# Interface substitutions in an antibody Fv against an HPt domain-containing protein

Target, an HPt domain-containing protein from Actinomycetes: MTEQPVHDAVAALWERFRPLVSSRIETLERFAEGDPRLGAGEAARAAHNLAGALGSYGRHDGSRTARRIEQALRADTPLPEAWLRNEVARLRAEVQ

Starting Fv, numbered sequentially along each chain: VH: QVQLVQSGAEVKKPGSSVKVSCKASGYTFSTAGVHWVRQAPGQGLEWIGYIHLFFEMTEYNQKFKDKATITADESTNTAYMELSSLRSEDTAVYYCARFRKYIDYWGQGTLVTVSS VL: DIQMTQSPSTLSASVGDRVTITCSASSSISDLHWYQQKPGKAPKLLIYTTSNLASGVPARFSGSGSGTEFTLTISSLQPDDFATYYCHQFNWKTGTFGQGTKVEVK

Predicted structure:
Amino acid sequence: MTEQPVHDAVAALWERFRPLVSSRIETLERFAEGDPRLGAGEAARAAHNLAGALGSYGRHDGSRTARRIEQALRADTPLPEAWLRNEVARLRAEVQ
Amino acid sequence: QVQLVQSGAEVKKPGSSVKVSCKASGYTFSTAGVHWVRQAPGQGLEWIGYIHLFFEMTEYNQKFKDKATITADESTNTAYMELSSLRSEDTAVYYCARFRKYIDYWGQGTLVTVSS
Amino acid sequence: DIQMTQSPSTLSASVGDRVTITCSASSSISDLHWYQQKPGKAPKLLIYTTSNLASGVPARFSGSGSGTEFTLTISSLQPDDFATYYCHQFNWKTGTFGQGTKVEVK
Repeated sequence: MTEQPVHDAVAALWERFRPLVSSRIETLERFAEGDPRLGAGEAARAAHNLAGALGSYGRHDGSRTARRIEQALRADTPLPEAWLRNEVARLRAEVQ
Repeated sequence: QVQLVQSGAEVKKPGSSVKVSCKASGYTFSTAGVHWVRQAPGQGLEWIGYIHLFFEMTEYNQKFKDKATITADESTNTAYMELSSLRSEDTAVYYCARFRKYIDYWGQGTLVTVSS
Repeated sequence: DIQMTQSPSTLSASVGDRVTITCSASSSISDLHWYQQKPGKAPKLLIYTTSNLASGVPARFSGSGSGTEFTLTISSLQPDDFATYYCHQFNWKTGTFGQGTKVEVK
């Protein structure tokens, strides 16, 4: 049994979902830059959806990064702004 | 019932090192940071630095960057601060203190005495 | 690097006095926290985030300020309030205590 057809299917799914993933990362980027129209709940939902989607596409580093961002956004602790910016940049890089 | 329990008092010679422990209980250890703060006899509070495991951050007061090393072990819920090259002016009570945004719980303090 | 300067360093007062302690930052900060310490004891949280009383702190304590200037006020000093008070700022890169204000019996 070759793994070629499964690998090709996952790669094709990834290419179709890239624009959605990029749009959700953009939401996190705007939140990290202080966009007053975005709340922590909306950002946490974007991170949640990214964690699930990236895990499904085999992007496990990106999934873990998105999960860390979600956990920070849902915590009752104010998060360090520099940490958030760095994690969102890491997430962007991991999905390229 | 957050609790921070520090290791006992230490008497040390100049030039040696000491490692103070701070065992936390009553919360999920990685979700809050631990500050280290010292107070020399008759003096005010002096910030040494902190560690926060979730954010993977460790920062130091520049004064202590070559003196103190702050670490933590999530498996034992324990933060550590090691002081190197001890001098008599390092004689102080050393506190650990939990923080999320601000310090809300303090350890009982550990007296470190440096004398010949 | 942010410096915190408390004023006064020592304050002599009588029971019933209104006491005001100031904390000045060398550059603008978002929030300030106040701690009370009695001899031989660890500090305890008094006021967090500039103006919020910690649990169990009497209503005679209040905090205010913004930017670089912050105050702690005790509206009517009680015997239990003779202690040393510290302001503290924390911004994830540095944490700075003021040098302390000792409130002692006149």

All structures were computed, and binding outcomes were judged from the predicted interfaces rather than measured.

## CDR-H2 and its neighbouring loops

The first variant combined heavy-chain F55W and R100Y. F55 had rested against target L79, P80 and W83, with a backbone hydrogen bond to W83, while R100 had touched target T77. The variant came out behind the starting design in the prediction and could not be placed reliably on the target. Tryptophan may have been too bulky for the site, but its effect could not be separated from that of the tyrosine.

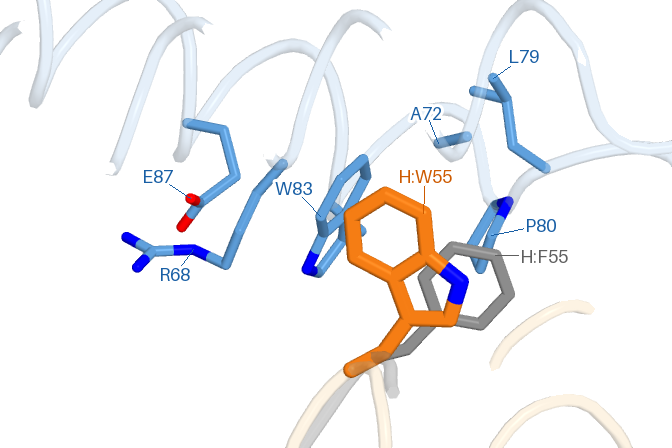
Heavy-chain F55W overlaid on the earlier pose near target L79, P80 and W83, with the old side chain in gray, the new one in orange and target residues in blue. Here and below, any dashes link polar atoms that lie close in one sampled model; the description keeps to bonds found in a majority of the models.

Heavy-chain H52I was next combined with light-chain D31S and T94S, at three positions without a steady target contact. The prediction put this variant behind the starting design, and its binding position was uncertain. Direct contacts did not explain the result.

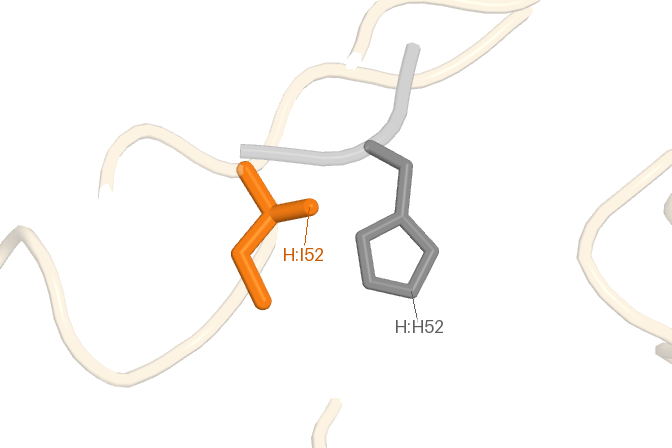
Heavy-chain H52I, with no target residue close enough to be drawn.

Heavy-chain F55H changed only the ring that lay against target L79, P80 and W83. It came out behind, with no dependable model of the complex. Histidine is flat but smaller and more polar than phenylalanine, and it probably suited this nonpolar patch less well.

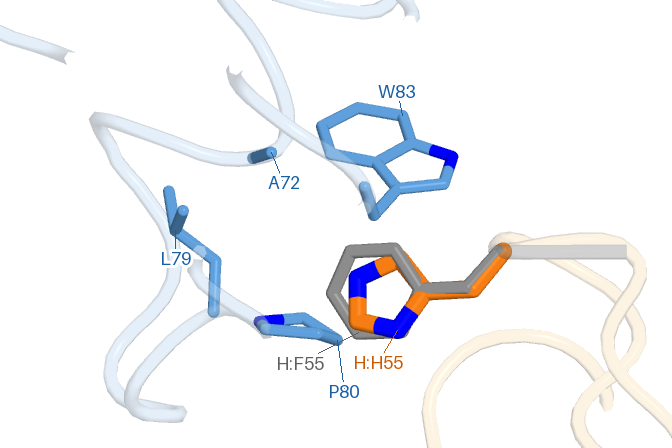
Heavy-chain F55H overlaid on the earlier pose, with target A72, L79, P80 and W83.

Heavy-chain F54L replaced the adjacent phenylalanine, which had contacted R68, Q71, A72 and W83 on the target's helical surface. This variant fell behind in the prediction, and its contacts could not be assigned. Since leucine is also hydrophobic, the result suggested that the size or flat face of the ring mattered.

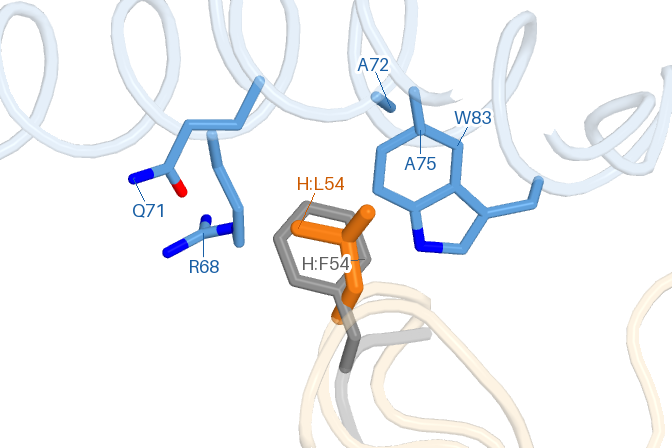
Heavy-chain F54L beside target R68, Q71, A72 and W83.

Heavy-chain F54I, F55Y and K101P together altered both rings around target W83 and the lysine that had touched target P78. The combination came out behind the starting design and had no well-defined placement. Plausible causes included the loss of one ring, a polar hydroxyl on the other and proline's restriction of the CDR-H3 backbone.

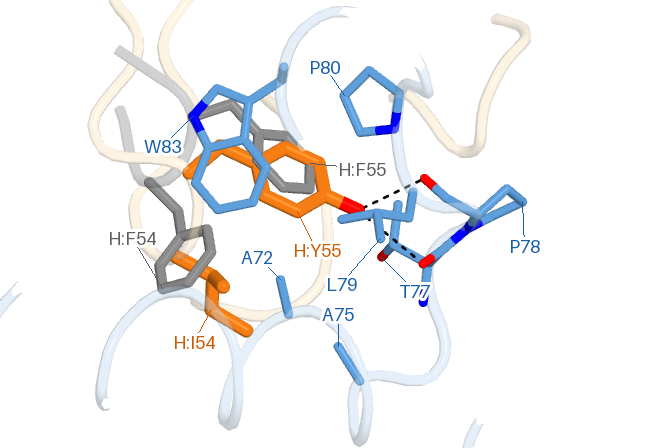
Heavy-chain F55Y and F54I near target A72, L79, P80 and W83.

Heavy-chain M57W exchanged the methionine lying against target P80 for tryptophan. The prediction placed it behind, leaving the new contacts unresolved. Aromatic rings often stack well on proline, but this position may have needed a slimmer, more flexible side chain.

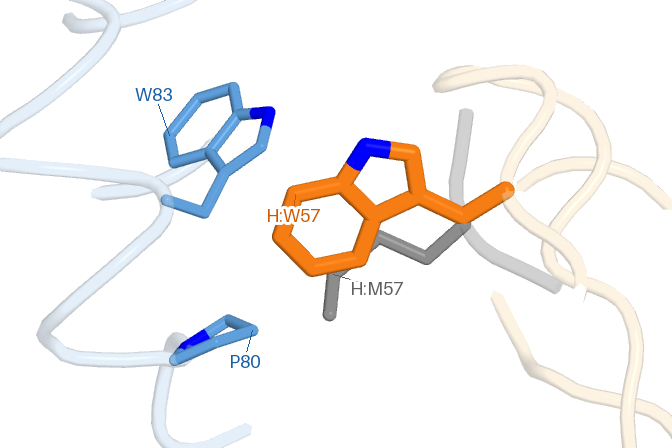
Heavy-chain M57W overlaid on the earlier pose, with target P80 and W83.

Heavy-chain F54Y added a hydroxyl to the ring that met target R68, Q71, A72 and W83. This variant also came out behind and lacked a reliable bound arrangement. The hydroxyl may have crowded the site or been buried without a hydrogen-bond partner. Together with F54L, the result pointed to a narrow preference for phenylalanine.

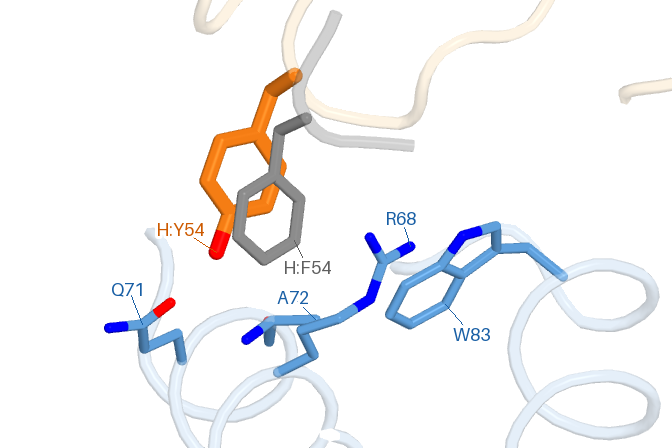
Heavy-chain F54Y among target R68, Q71, A72 and W83.

## CDR-H3 and the surrounding contacts

Heavy-chain F55K and R100Y replaced the ring against target L79, P80 and W83 and the arginine against target T77. The pair came out behind the starting design, which was still the best design so far, and no clear binding mode emerged. A charged lysine would be expected to suit the nonpolar patch poorly, although R100Y could also have been responsible.

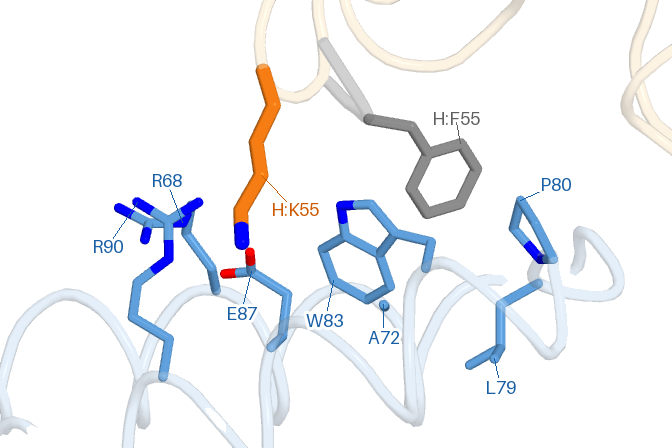
Heavy-chain F55K overlaid on the earlier pose, with target residues including L79, P80, W83 and E87.

The next variant carried heavy-chain E56G and K101R with light-chain G95S. Of the original residues, only K101 had a steady contact, with target P78. The variant finished behind in the prediction, with an uncertain interface. K101R preserved the positive charge, whereas adding one glycine and removing another could have reshaped the loops, but no substitution was isolated.

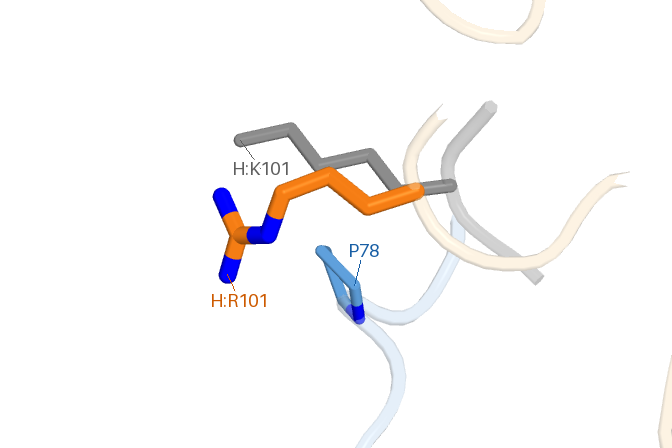
Heavy-chain K101R next to target P78.

Heavy-chain R100I alone replaced the arginine that touched target T77. It came out behind, and the Fv took up no dependable position. A short, branched hydrophobic side chain may have been a poor match for the polar surroundings of target D76 and T77.

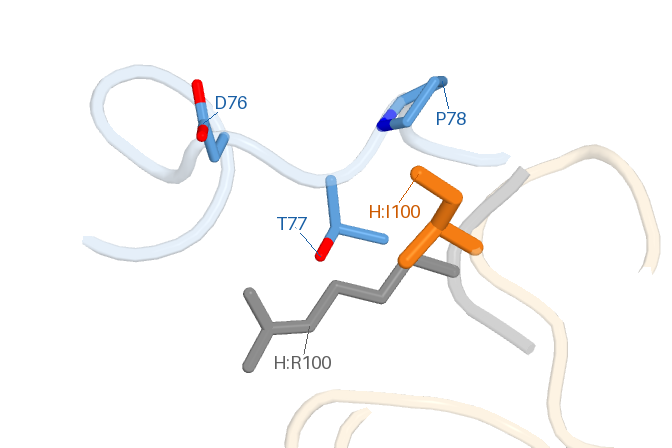
Heavy-chain R100I beside target D76, T77 and P78.

Heavy-chain F54L and F55H were then joined with light-chain W92N. Both phenylalanines had contacted target W83, and the light-chain tryptophan had leaned on target P80. The prediction left this variant behind the starting design, without a trustworthy complex. Each heavy-chain substitution had already been unfavourable alone, so little could be inferred about W92N.

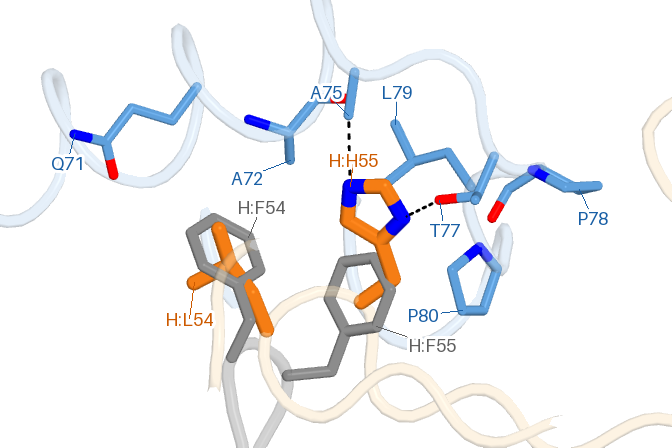
Heavy-chain F55H and F54L near target Q71, A72, L79 and P80.

Heavy-chain F55Y, R100Y and K101V changed residues that together had covered target T77 through P80, as well as W83. This set came out behind, and its contacts remained undefined. Disturbing several contacts along one target loop may have unseated the Fv, though the share of each was unknown.

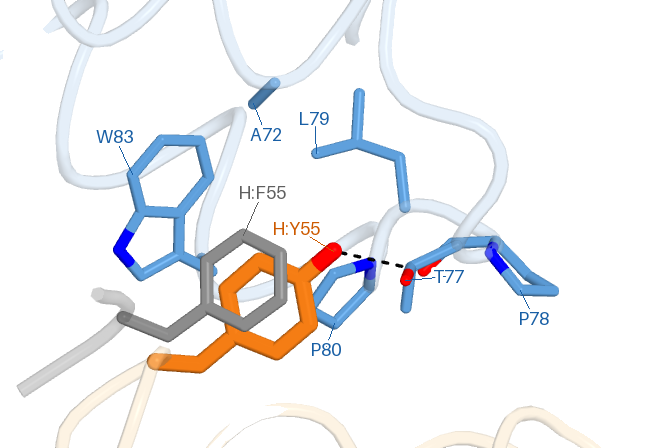
Heavy-chain F55Y with target A72, T77, P78, L79, P80 and W83.

Heavy-chain F99M altered a CDR-H3 residue that had no persistent contact with the target. It came out ahead in the prediction and became the best design so far. M99 made no steady contact either, but light-chain W92 gained one with target L79. The flexible methionine may have eased packing within the Fv and let the nearby loops settle differently. F99M was carried forward.

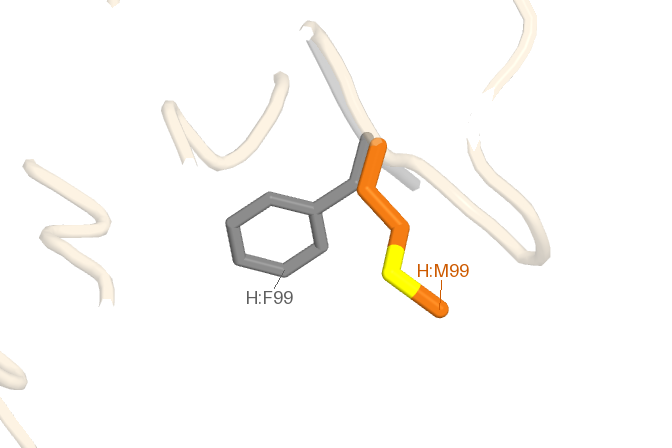
Heavy-chain F99M, with no target residue within drawing distance.

On this background, heavy-chain R100K exchanged the arginine at target T77 for lysine. The variant came out about level with the best design so far, and arginine was retained. Lysine kept the T77 contact, which suggested that either long, positively charged side chain could serve, perhaps helped by the nearby acidic target D76.

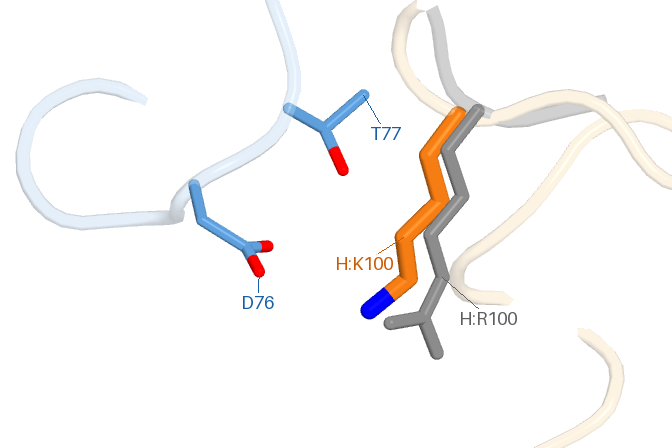
Heavy-chain R100K beside target D76 and T77.

Heavy-chain F54E, F55L and E56Q were introduced together. In the best design so far, F54 met target Q71, A72 and W83, F55 met target L79, P80 and W83, and E56 only grazed target R68. The variant came out far behind and could not be positioned with confidence. Losing both rings while placing a charge at a largely nonpolar contact was a likely cause, although the three effects were not separated.

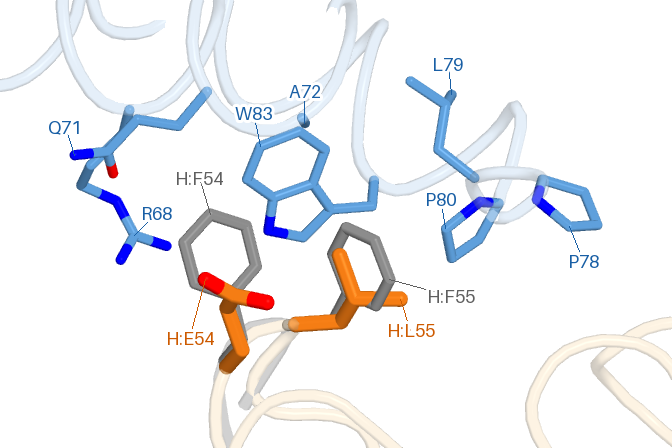
Heavy-chain F55L and F54E overlaid on the earlier pose near target Q71, A72, L79, P80 and W83.

Heavy-chain R100Y was then made alone, replacing the arginine against target T77. The prediction put it far behind the best design so far, with no reliable interface. As lysine had been tolerated and isoleucine had not, the position appeared to favour a flexible, positively charged residue. R100Y may therefore have contributed to the three earlier losses in which it took part.

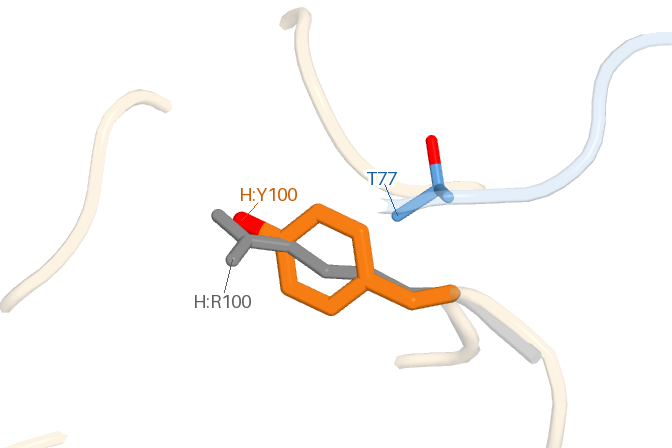
Heavy-chain R100Y overlaid on the earlier pose, with target T77.

## CDR-H1 and the light-chain loops

Heavy-chain T31L was combined with light-chain I29V and K93S. None of the original residues had touched the target consistently. The variant came out ahead in the prediction, and all three substitutions were carried forward. Heavy-chain L31 now reached target Q71, while the two light-chain residues still had no steady contact. The longer leucine plausibly extended the packing beside heavy-chain F54, but the gain could not be assigned to it alone.

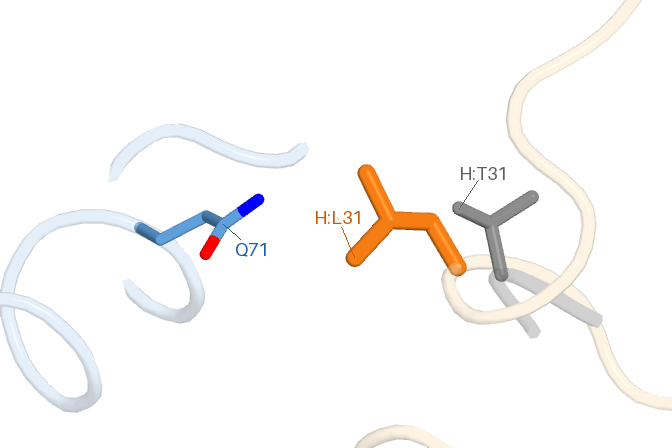
Heavy-chain T31L next to target Q71.

Light-chain D31S and T94S placed serines at two positions without steady target contacts. The pair came out ahead of the best design so far and was kept. Neither serine formed a lasting contact, so the contacts offered no explanation. Both had been part of the earlier variant with heavy-chain H52I that fell behind. This cast suspicion on H52I, although the background had also changed in between.

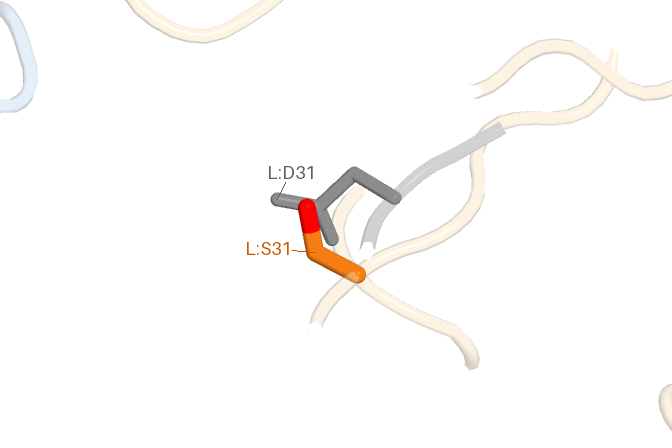
Light-chain D31S, with no target residue near enough to be shown.

## The whole interface

The best design overall carried heavy-chain T31L and F99M and light-chain I29V, D31S, K93S and T94S. It came out far ahead of the starting design in the prediction, and its interface was modelled with moderate confidence.

Final sequence: VH: QVQLVQSGAEVKKPGSSVKVSCKASGYTFSLAGVHWVRQAPGQGLEWIGYIHLFFEMTEYNQKFKDKATITADESTNTAYMELSSLRSEDTAVYYCARMRKYIDYWGQGTLVTVSS VL: DIQMTQSPSTLSASVGDRVTITCSASSSVSSLHWYQQKPGKAPKLLIYTTSNLASGVPARFSGSGSGTEFTLTISSLQPDDFATYYCHQFNWSSGTFGQGTKVEVK

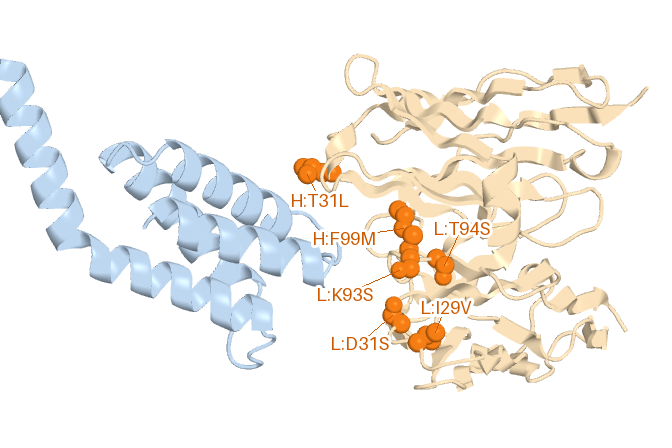
The final complex, with the target in pale blue, the Fv in pale orange and side chains that differ from the start as orange spheres.

The predictions favoured an interface centred on two heavy-chain phenylalanines. In the final model, F54 lay against target R68, Q71, A72 and W83, and F55 against target A72, T77, L79, P80 and W83. Hydrophobic residues surrounded them: heavy-chain L31 at target Q71, the flexible heavy-chain M57 at target P80, and light-chain W92 at target P78 and P80. Arginine or lysine was favoured at heavy-chain position 100, even though R100 was no longer among the steady contacts of the final model.

The substitutions to avoid were leucine or tyrosine at heavy-chain position 54, histidine at 55, tryptophan at 57, and isoleucine or tyrosine at 100. Other replacements of the two phenylalanines also fell behind, but were tested only in combinations. Every gain came from positions that initially had no steady target contact. For this target, the predictions favoured keeping the phenylalanine pair and the flexible positive charge while adjusting the residues around them.